# Fitting a minibinder to a YdhG-like protein

The surface that the binder covered was made of strands, the loops around them and a short stretch of helix, with tyrosines lying among charged side chains. It belongs to our target, a YdhG-like domain-containing protein from Chitinophaga.

Target sequence: MNTIIPEIYSSIHSLLDHYVPPLVPRADGKNNRYDMYYPFEVELAGRKYPELYFGGVAAYEKYVGLYFFPIYSHPNEFADIPPSLRPLLKGKSCFHIKKAENQVLGDIKAMLDNGFAFYQAKGLIAK

Starting minibinder, 93 residues: MPYSEMSDEELADILRRASLEVRAAAKTPAQERLAFGFKRLAFGVLMGAAYEDLRKELRSIEEETAENEDSRPIVEPLARAAREILEAYGERQ

Modelled complex:
């Protein structure tokens, strides 16, 4: 098919761009991936990482995958998943988006904004 | 230790080390994309991503490796290990 998946991917790609700077994108157009990193060493739950993954978007054949790292890194703070997104959650921290609904895109933006602000407040990402 | 006995964190560590090996040998943008592919697998395993999604990401690595003759000797063994890791990961779903 069709233009639905590329449209959803493009919309979320644009939402992620709002955090550049200070995040740095890693684009892989051949594999339909766009991922956001903060490129400095971080320690989370006693483990050191050379950079902080914030999240990303993947266009698959039948859905868009949205990855949101704050659910993994701070599960208590992000346990209240927006209602339109909760049924779309697959696994622990990836959402499968199949429709370009305004409520879903708005909830994605709010969740990304909250995660980014939270990481800034914790000193994990520069203000 | 067999992959089936390792935690998701331990499996993700193996995939992250694979990414670093590929990155250290990378001399072209295509080879850098292969390294990023392993990094995506590592974070996916760590974050509890759906097995079907990680299979798709691995297939992309395998296809790009087939297209990149110079990187095959380094990447093919790492991709085989990644496939075994993902099979162990998927059995836990």
């Amino acid at each position: 098919m069709n233009t639905i998946i590329p449209e959803i991917y493009s919309s979320i790609h644009s939402l992620l761009d709002h955090y550049v700077p200070p995040l740095v994108p890693r684009a892989d157009g051949k594999n339909n991936r766009y991922d956001m990193y903060y490129p400095f060493e971080v320690e989370l739950a006693g483990r050191k990482y050379p950079e902080l993954y914030f999240g990303g978007v993947a266009a698959y054949e039948k859905y868009v995958g949205l990855y949101f790292f704050p659910i993994y890194s701070h599960p208590n703070e992000f346990a209240d998943i927006p209602p339109s997104l909760r049924p779309l959650l697959k696994g622990k921290s990836c959402f499968h988006i199949k429709k370009a609904e305004n409520q879903v895109l708005g909830d994605i933006k709010a969740m990304l904004d909250n995660g980014f602000a939270f990481y800034q407040a914790k000193g994990l990402i520069a203000k | 230790m067999p992959y089936s006995e390792m935690s998701d964190e331990e499996l993700a560590d193996i995939l992250r080390r694979a990414s670093l090996e590929v990155r250290a040998a990378a001399k072209t943008p295509a080879q850098e994309r292969l390294a990023f592919g392993f990094k995506r697998l590592a974070f996916g395993v760590l974050m509890g991503a759906a097995y079907e999604d990680l299979r798709k990401e691995l297939r992309s690595i395998e296809e790009e490796t087939a297209e990149n003759e110079d990187s095959r000797p380094i990447v093919e063994p790492l991709a085989r290990a990644a496939r075994e890791i993902l099979e162990a990961y998927g059995e836990r779903q």

No experiment backs the structures or binding outcomes that follow; all are computed predictions. Each trial was compared with the best design up to that point, which we will call the parent. Mutations always refer to the binder.

## 1. K39T and F43W

We begin on binder helix 2. Lys39 lay against target Tyr37 and formed a salt bridge with Glu51, but also sat near the positive Arg26. Binder Phe43 rested on target Tyr53 and Phe69.

The double mutant ranked far better and became the parent. Thr39 kept the Tyr37 contact, while Trp43 reached target Tyr37, Tyr49 and Glu51 as well as the old partners. Binder Arg16 also settled against target Tyr49 and Pro50. Broader aromatic packing and less repulsion at position 39 may both have helped, but we cannot divide the credit.

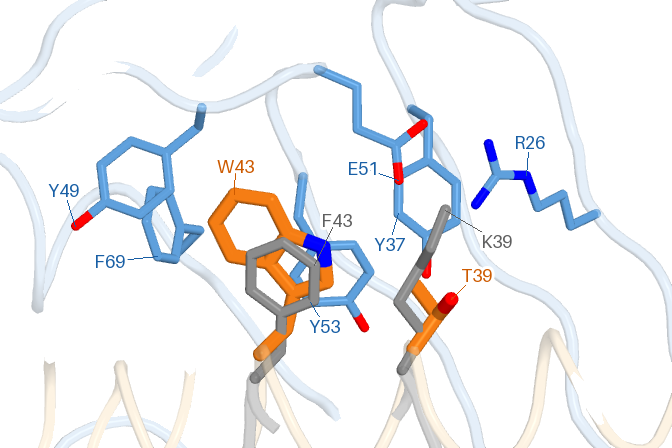
K39T and F43W, with old side chains in gray, new ones in orange, and target residues including Arg26, Tyr37 and Tyr53 in blue. Only one of the repeated predictions is pictured each time, with dashes for its possible hydrogen bonds; the text goes by what most predictions agree on, which may be fewer bonds.

## 2. L46F

Further along helix 2, Leu46 nestled against target Tyr49, Phe69 and Tyr72. With phenylalanine there, the design was predicted to bind far worse.

The ring kept those partners, and a backbone hydrogen bond to Tyr72 appeared, but binder Trp43 lost target Tyr37 and Tyr49. The extra bulk probably disturbed the neighboring packing.

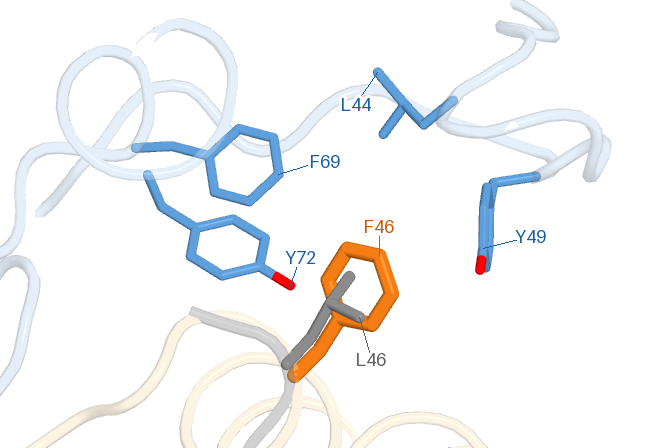
L46F beside target Tyr49, Phe69 and Tyr72.

## 3. S60L

Ser60, on helix 3, only grazed target Asn31. Leucine was predicted to be tolerated, with no gain, so the parent stayed. It did pack against Asn31, but a polar loop residue presumably offers little reward to a hydrophobic side chain.

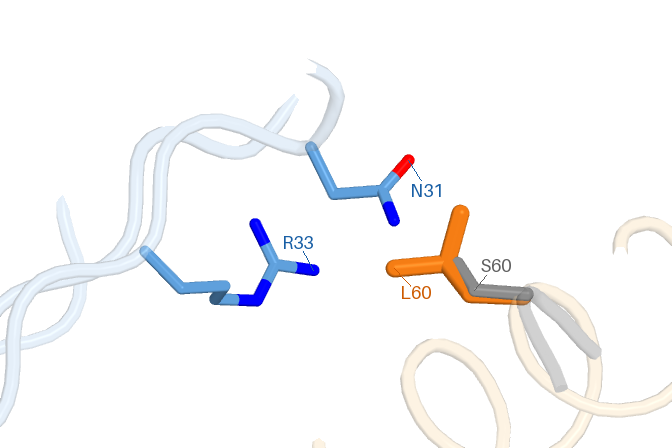
S60L with target Asn31 and Arg33.

## 4. D13L

Now to helix 1, where Asp13 formed a salt bridge with target Arg47. The leucine variant ranked about level with the parent and was not kept. Only a glancing contact with Arg47 remained, which suggests that this bridge contributed little overall.

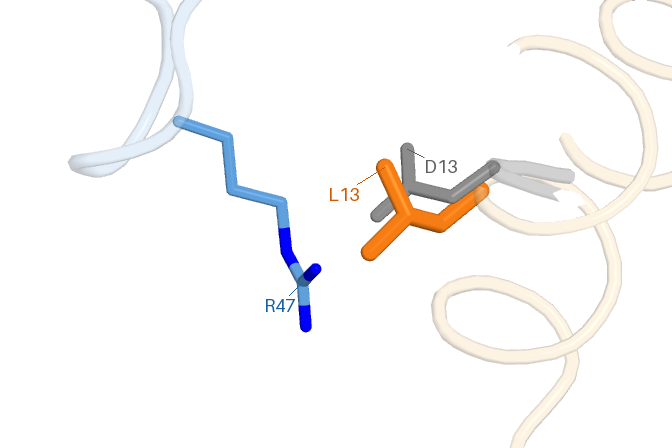
D13L next to target Arg47.

## 5. T39Y

Back on helix 2, Thr39 leaned on target Tyr37. Exchanging it for tyrosine left predicted binding essentially unchanged, and threonine stayed.

Tyr39 held on to Tyr37 and added packing and a hydrogen bond with target Glu51. Losses elsewhere, including binder Arg16 against target Pro50, may have offset those additions.

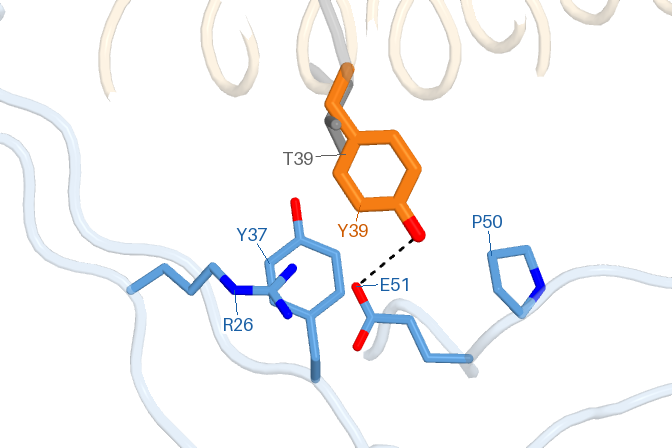
T39Y among target Arg26, Tyr37, Pro50 and Glu51.

## 6. D53Y

Asp53, on helix 3, touched target Tyr60 and Tyr63 and made hydrogen bonds to Tyr63 and His96. Tyrosine here was predicted to be severely damaging.

The variant could not be placed reliably on the target, so we have no new contacts to read. One plausible explanation is that the site lacked room for a ring.

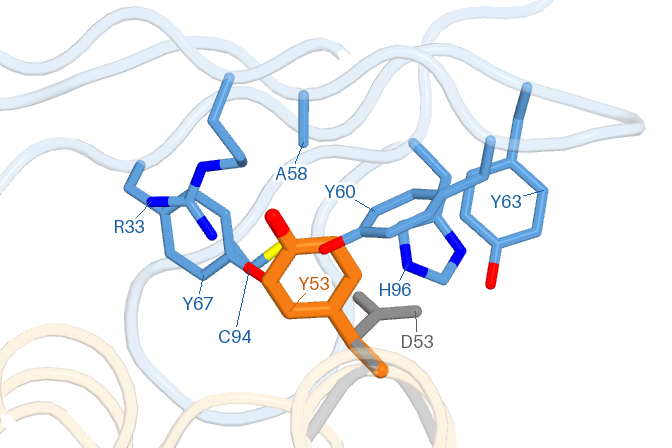
D53Y laid onto the parent's pose, near target Tyr60, Tyr63 and His96.

## 7. M47P

Consider Met47 on helix 2. It lay among target Tyr53, Tyr67, Phe68, Phe69, Tyr72 and Ser93, with a backbone hydrogen bond to that serine. The proline variant was far inferior by the score.

The hydrogen bond survived, but packing shrank to Phe69 and Tyr72, and the salt bridge from binder Arg40 to target Asp28 was among the losses elsewhere. Proline probably could not reach far enough into the aromatic pocket, and it may also have strained the helix.

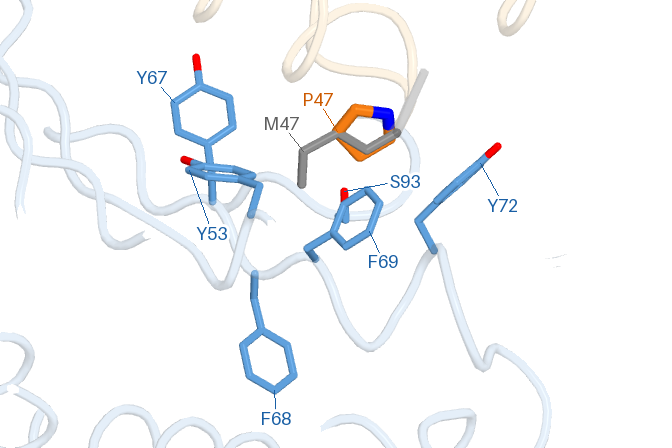
M47P with target Tyr53, Tyr67, Phe69, Tyr72 and Ser93.

## 8. R40D

Arg40, also on helix 2, had mixed company: it made a salt bridge to target Asp28 while pressing against the like-charged target Arg33. Reversing its charge gave a design that ranked worse.

Asp40 paired with target Arg33, but gave up Asp28 and came close to the negative Asp35. With these acids nearby, the patch seems to suit a long, positive side chain better.

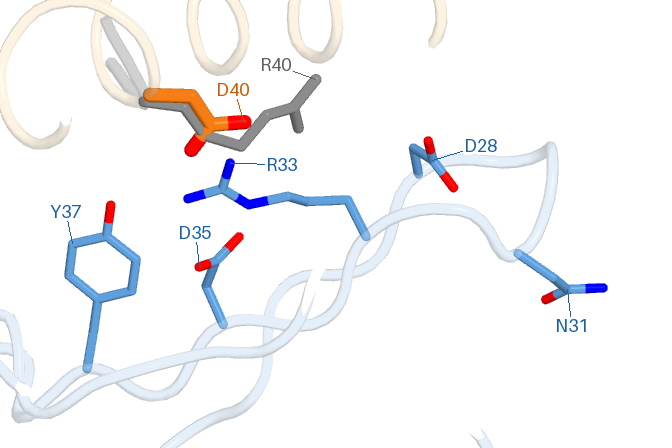
R40D facing target Asp28, Arg33 and Asp35.

## 9. D53N

This mutation turned Asp53, the hydrogen-bond partner of target Tyr63 and His96, into its neutral amide. It was predicted to be advantageous, and the variant became the parent.

Asn53 still packed against target Tyr60 and bonded to Tyr63, although the His96 bond was gone. Binder Met47 gained a backbone hydrogen bond with target Lys92 and lost touch with Phe68. The contacts do not clearly explain the gain; perhaps a neutral group was less costly to shield from water.

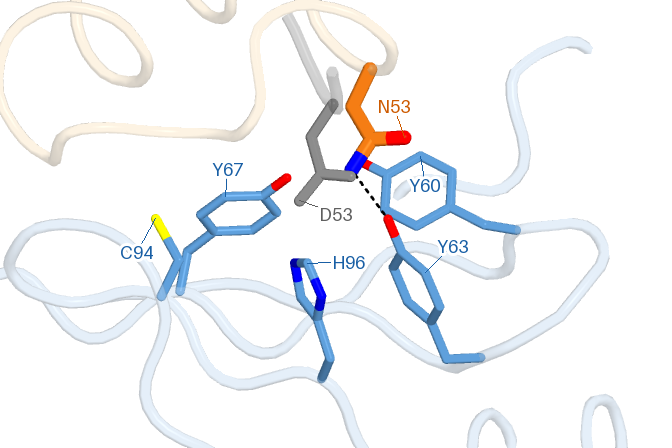
D53N beside target Tyr60, Tyr63 and His96.

## 10. D8T and L46W

In the new parent, Asp8 on helix 1 formed a salt bridge with target Lys92, and Leu46 rested on target Tyr72. Mutated together, they gave a design that ranked far worse.

No dependable binding arrangement emerged. Crowding by tryptophan would agree with L46F, but removing the salt bridge could also have mattered.

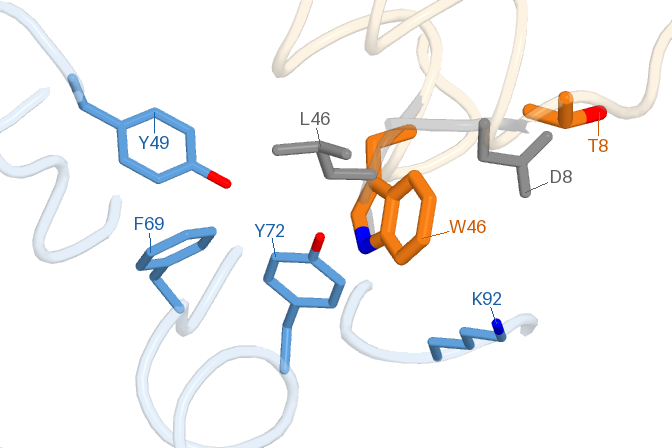
D8T and L46W with target Tyr49, Phe69, Tyr72 and Lys92.

## 11. K27R

Lys27 sat in a binder loop and made no lasting contact with the target. Arginine was predicted to be tolerated, without benefit, and was not carried forward. It found no steady partner either, so the swap probably mattered little to the interface, although binder Glu64 now touched target Lys30.

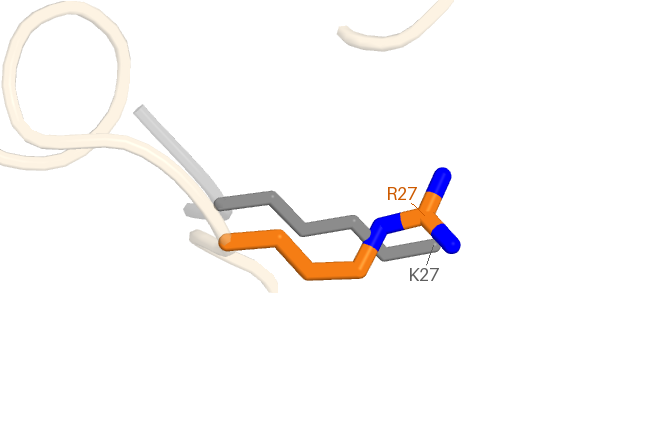
K27R, with no target residue near enough to be drawn.

## 12. S7W and R40E

Ser7, in a binder loop, just brushed target Arg47, while Arg40 lay against target Asp28 and Arg33 and paired with the former. Predicted binding was far worse for the double mutant.

Its position on the target was uncertain. An acid at position 40 may have been unfavorable again, as with R40D, though we cannot separate that from the bulky new tryptophan.

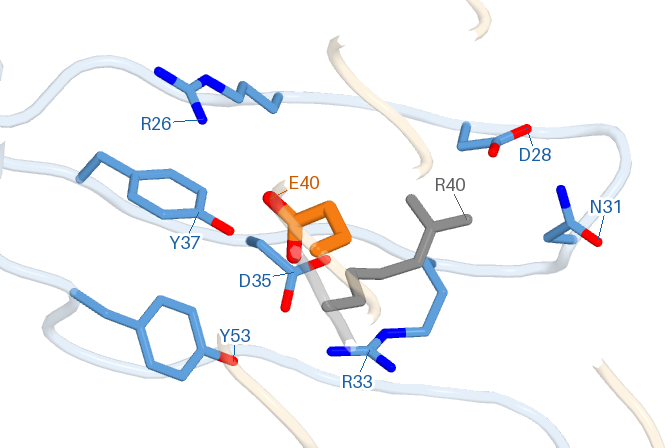
R40E laid onto the parent's pose, near target Asp28, Arg33 and Asp35.

## 13. E21R and R23K

On helix 1, Glu21 had no regular target partner, and Arg23 sat near the positive target Arg26. Changing both made no appreciable difference to the ranking, and the parent stayed.

Neither new residue engaged the target consistently. The close approach to Arg26 disappeared, so that repulsion was probably mild.

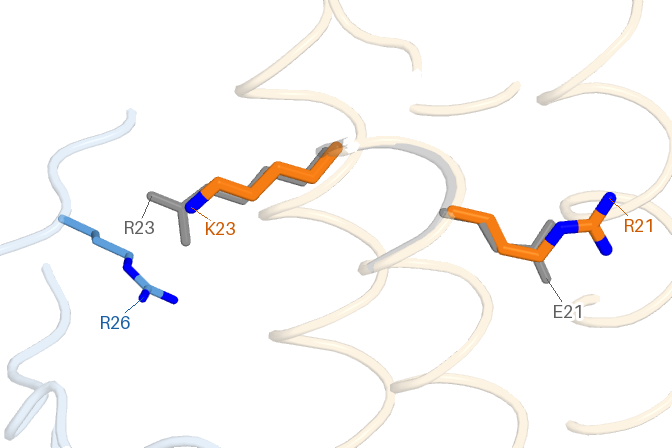
E21R and R23K with target Arg26.

## 14. E21R

Here Glu21, which had no hold on the target, was mutated alone. The variant ranked alongside the parent and was not kept. Arg21 likewise made no stable contact, which probably explains why even a charge reversal went unnoticed.

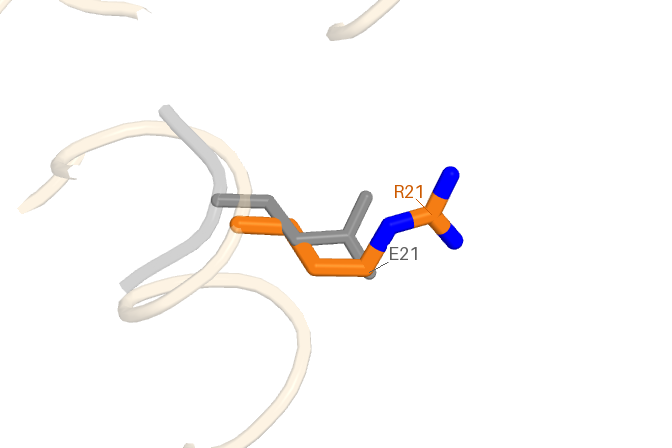
E21R, with no target residue within drawing distance.

## 15. L46D and G48E

Leu46 touched target Tyr72, and Gly48, in the loop after helix 2, skimmed target Lys90, Gly91, Lys92 and Cys94. Putting acids at both positions was predicted to be highly damaging.

The complex could not be modelled with confidence. A charge beside the aromatic patch may have been costly, or the loop may have needed glycine's small size and flexibility.

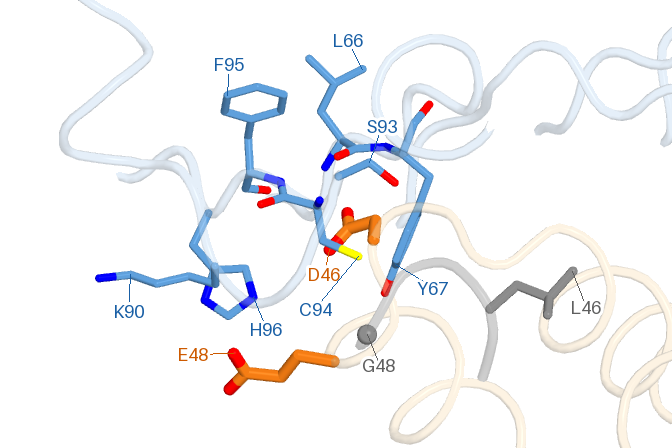
L46D and G48E laid onto the parent's pose, near target Tyr67, Lys90, Ser93 and Cys94.

## 16. M47T

In this parent, Met47 packed against target Tyr53, Tyr67, Phe69 and Ser93, and its backbone bonded to those of Lys92 and Ser93. The threonine variant ranked far worse.

Notice that the backbone bonds persisted, while only Phe69 remained as a packing partner. As with proline, the likely cause was a side chain too short to fill the pocket.

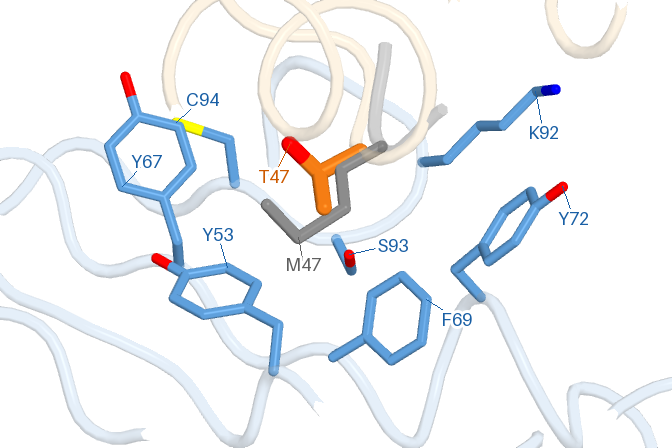
M47T among target Tyr53, Tyr67, Phe69, Lys92 and Ser93.

## 17. W43F and N53S

Trp43 spanned target Tyr37, Tyr49, Tyr53 and Phe69, while Asn53 touched target Tyr60 and hydrogen-bonded to Tyr63. With both made smaller, the design was inferior by the score.

Phe43 and Ser53 kept the same partners, so their contacts do not explain the drop. Smaller side chains may have covered those partners less fully, but neither mutation can be blamed alone.

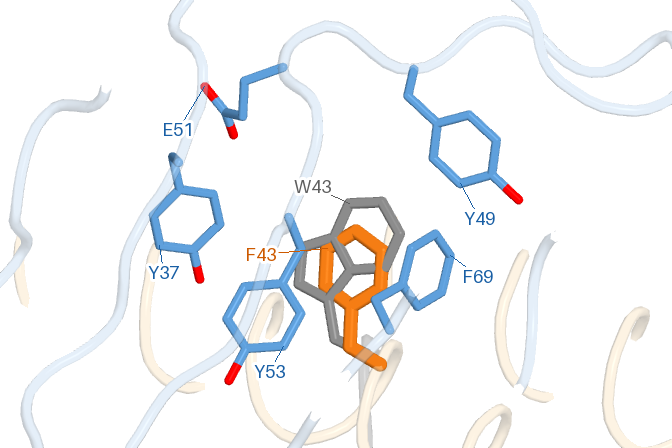
W43F with target Tyr37, Tyr49, Tyr53 and Phe69.

## What this target wants from a binder

The best design came from trial 9. It carried K39T, F43W and D53N, ranked far better than the start, and had a confidently predicted interface.

Final sequence: MPYSEMSDEELADILRRASLEVRAAAKTPAQERLAFGFTRLAWGVLMGAAYENLRKELRSIEEETAENEDSRPIVEPLARAAREILEAYGERQ

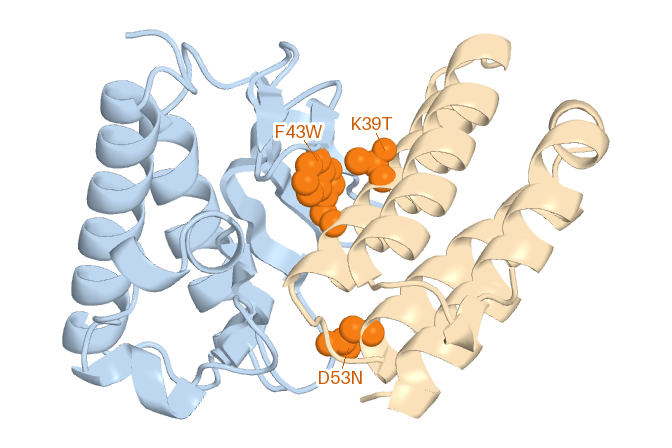
The whole final complex, with the target in pale blue, the binder in pale orange, and the side chains changed by K39T, F43W and D53N as orange spheres.

So what should we take away? The predictions favor a hydrophobic face on binder helix 2, fitted to the target's aromatic residues. Position 47 called for a long, flexible side chain such as methionine, reaching target Tyr53, Tyr67 and Phe69. Leucine suited position 46. Tryptophan did well at 43 alongside an uncharged residue at 39, although it was never tested alone.

Around that core, the predictions favor arginine at binder position 40, facing target Asp28, and a compact, neutral hydrogen-bonding residue such as asparagine at 53, facing target Tyr63. Binder positions 13, 21, 23, 27 and 60 accepted the substitutions tried, without gain.

They argue against shortening residue 47, placing rings at 46 or 53, making 40 acidic, or putting acids at 46 and 48 together. An added contact was no guarantee of better predicted binding, so check what each mutation costs its neighbors.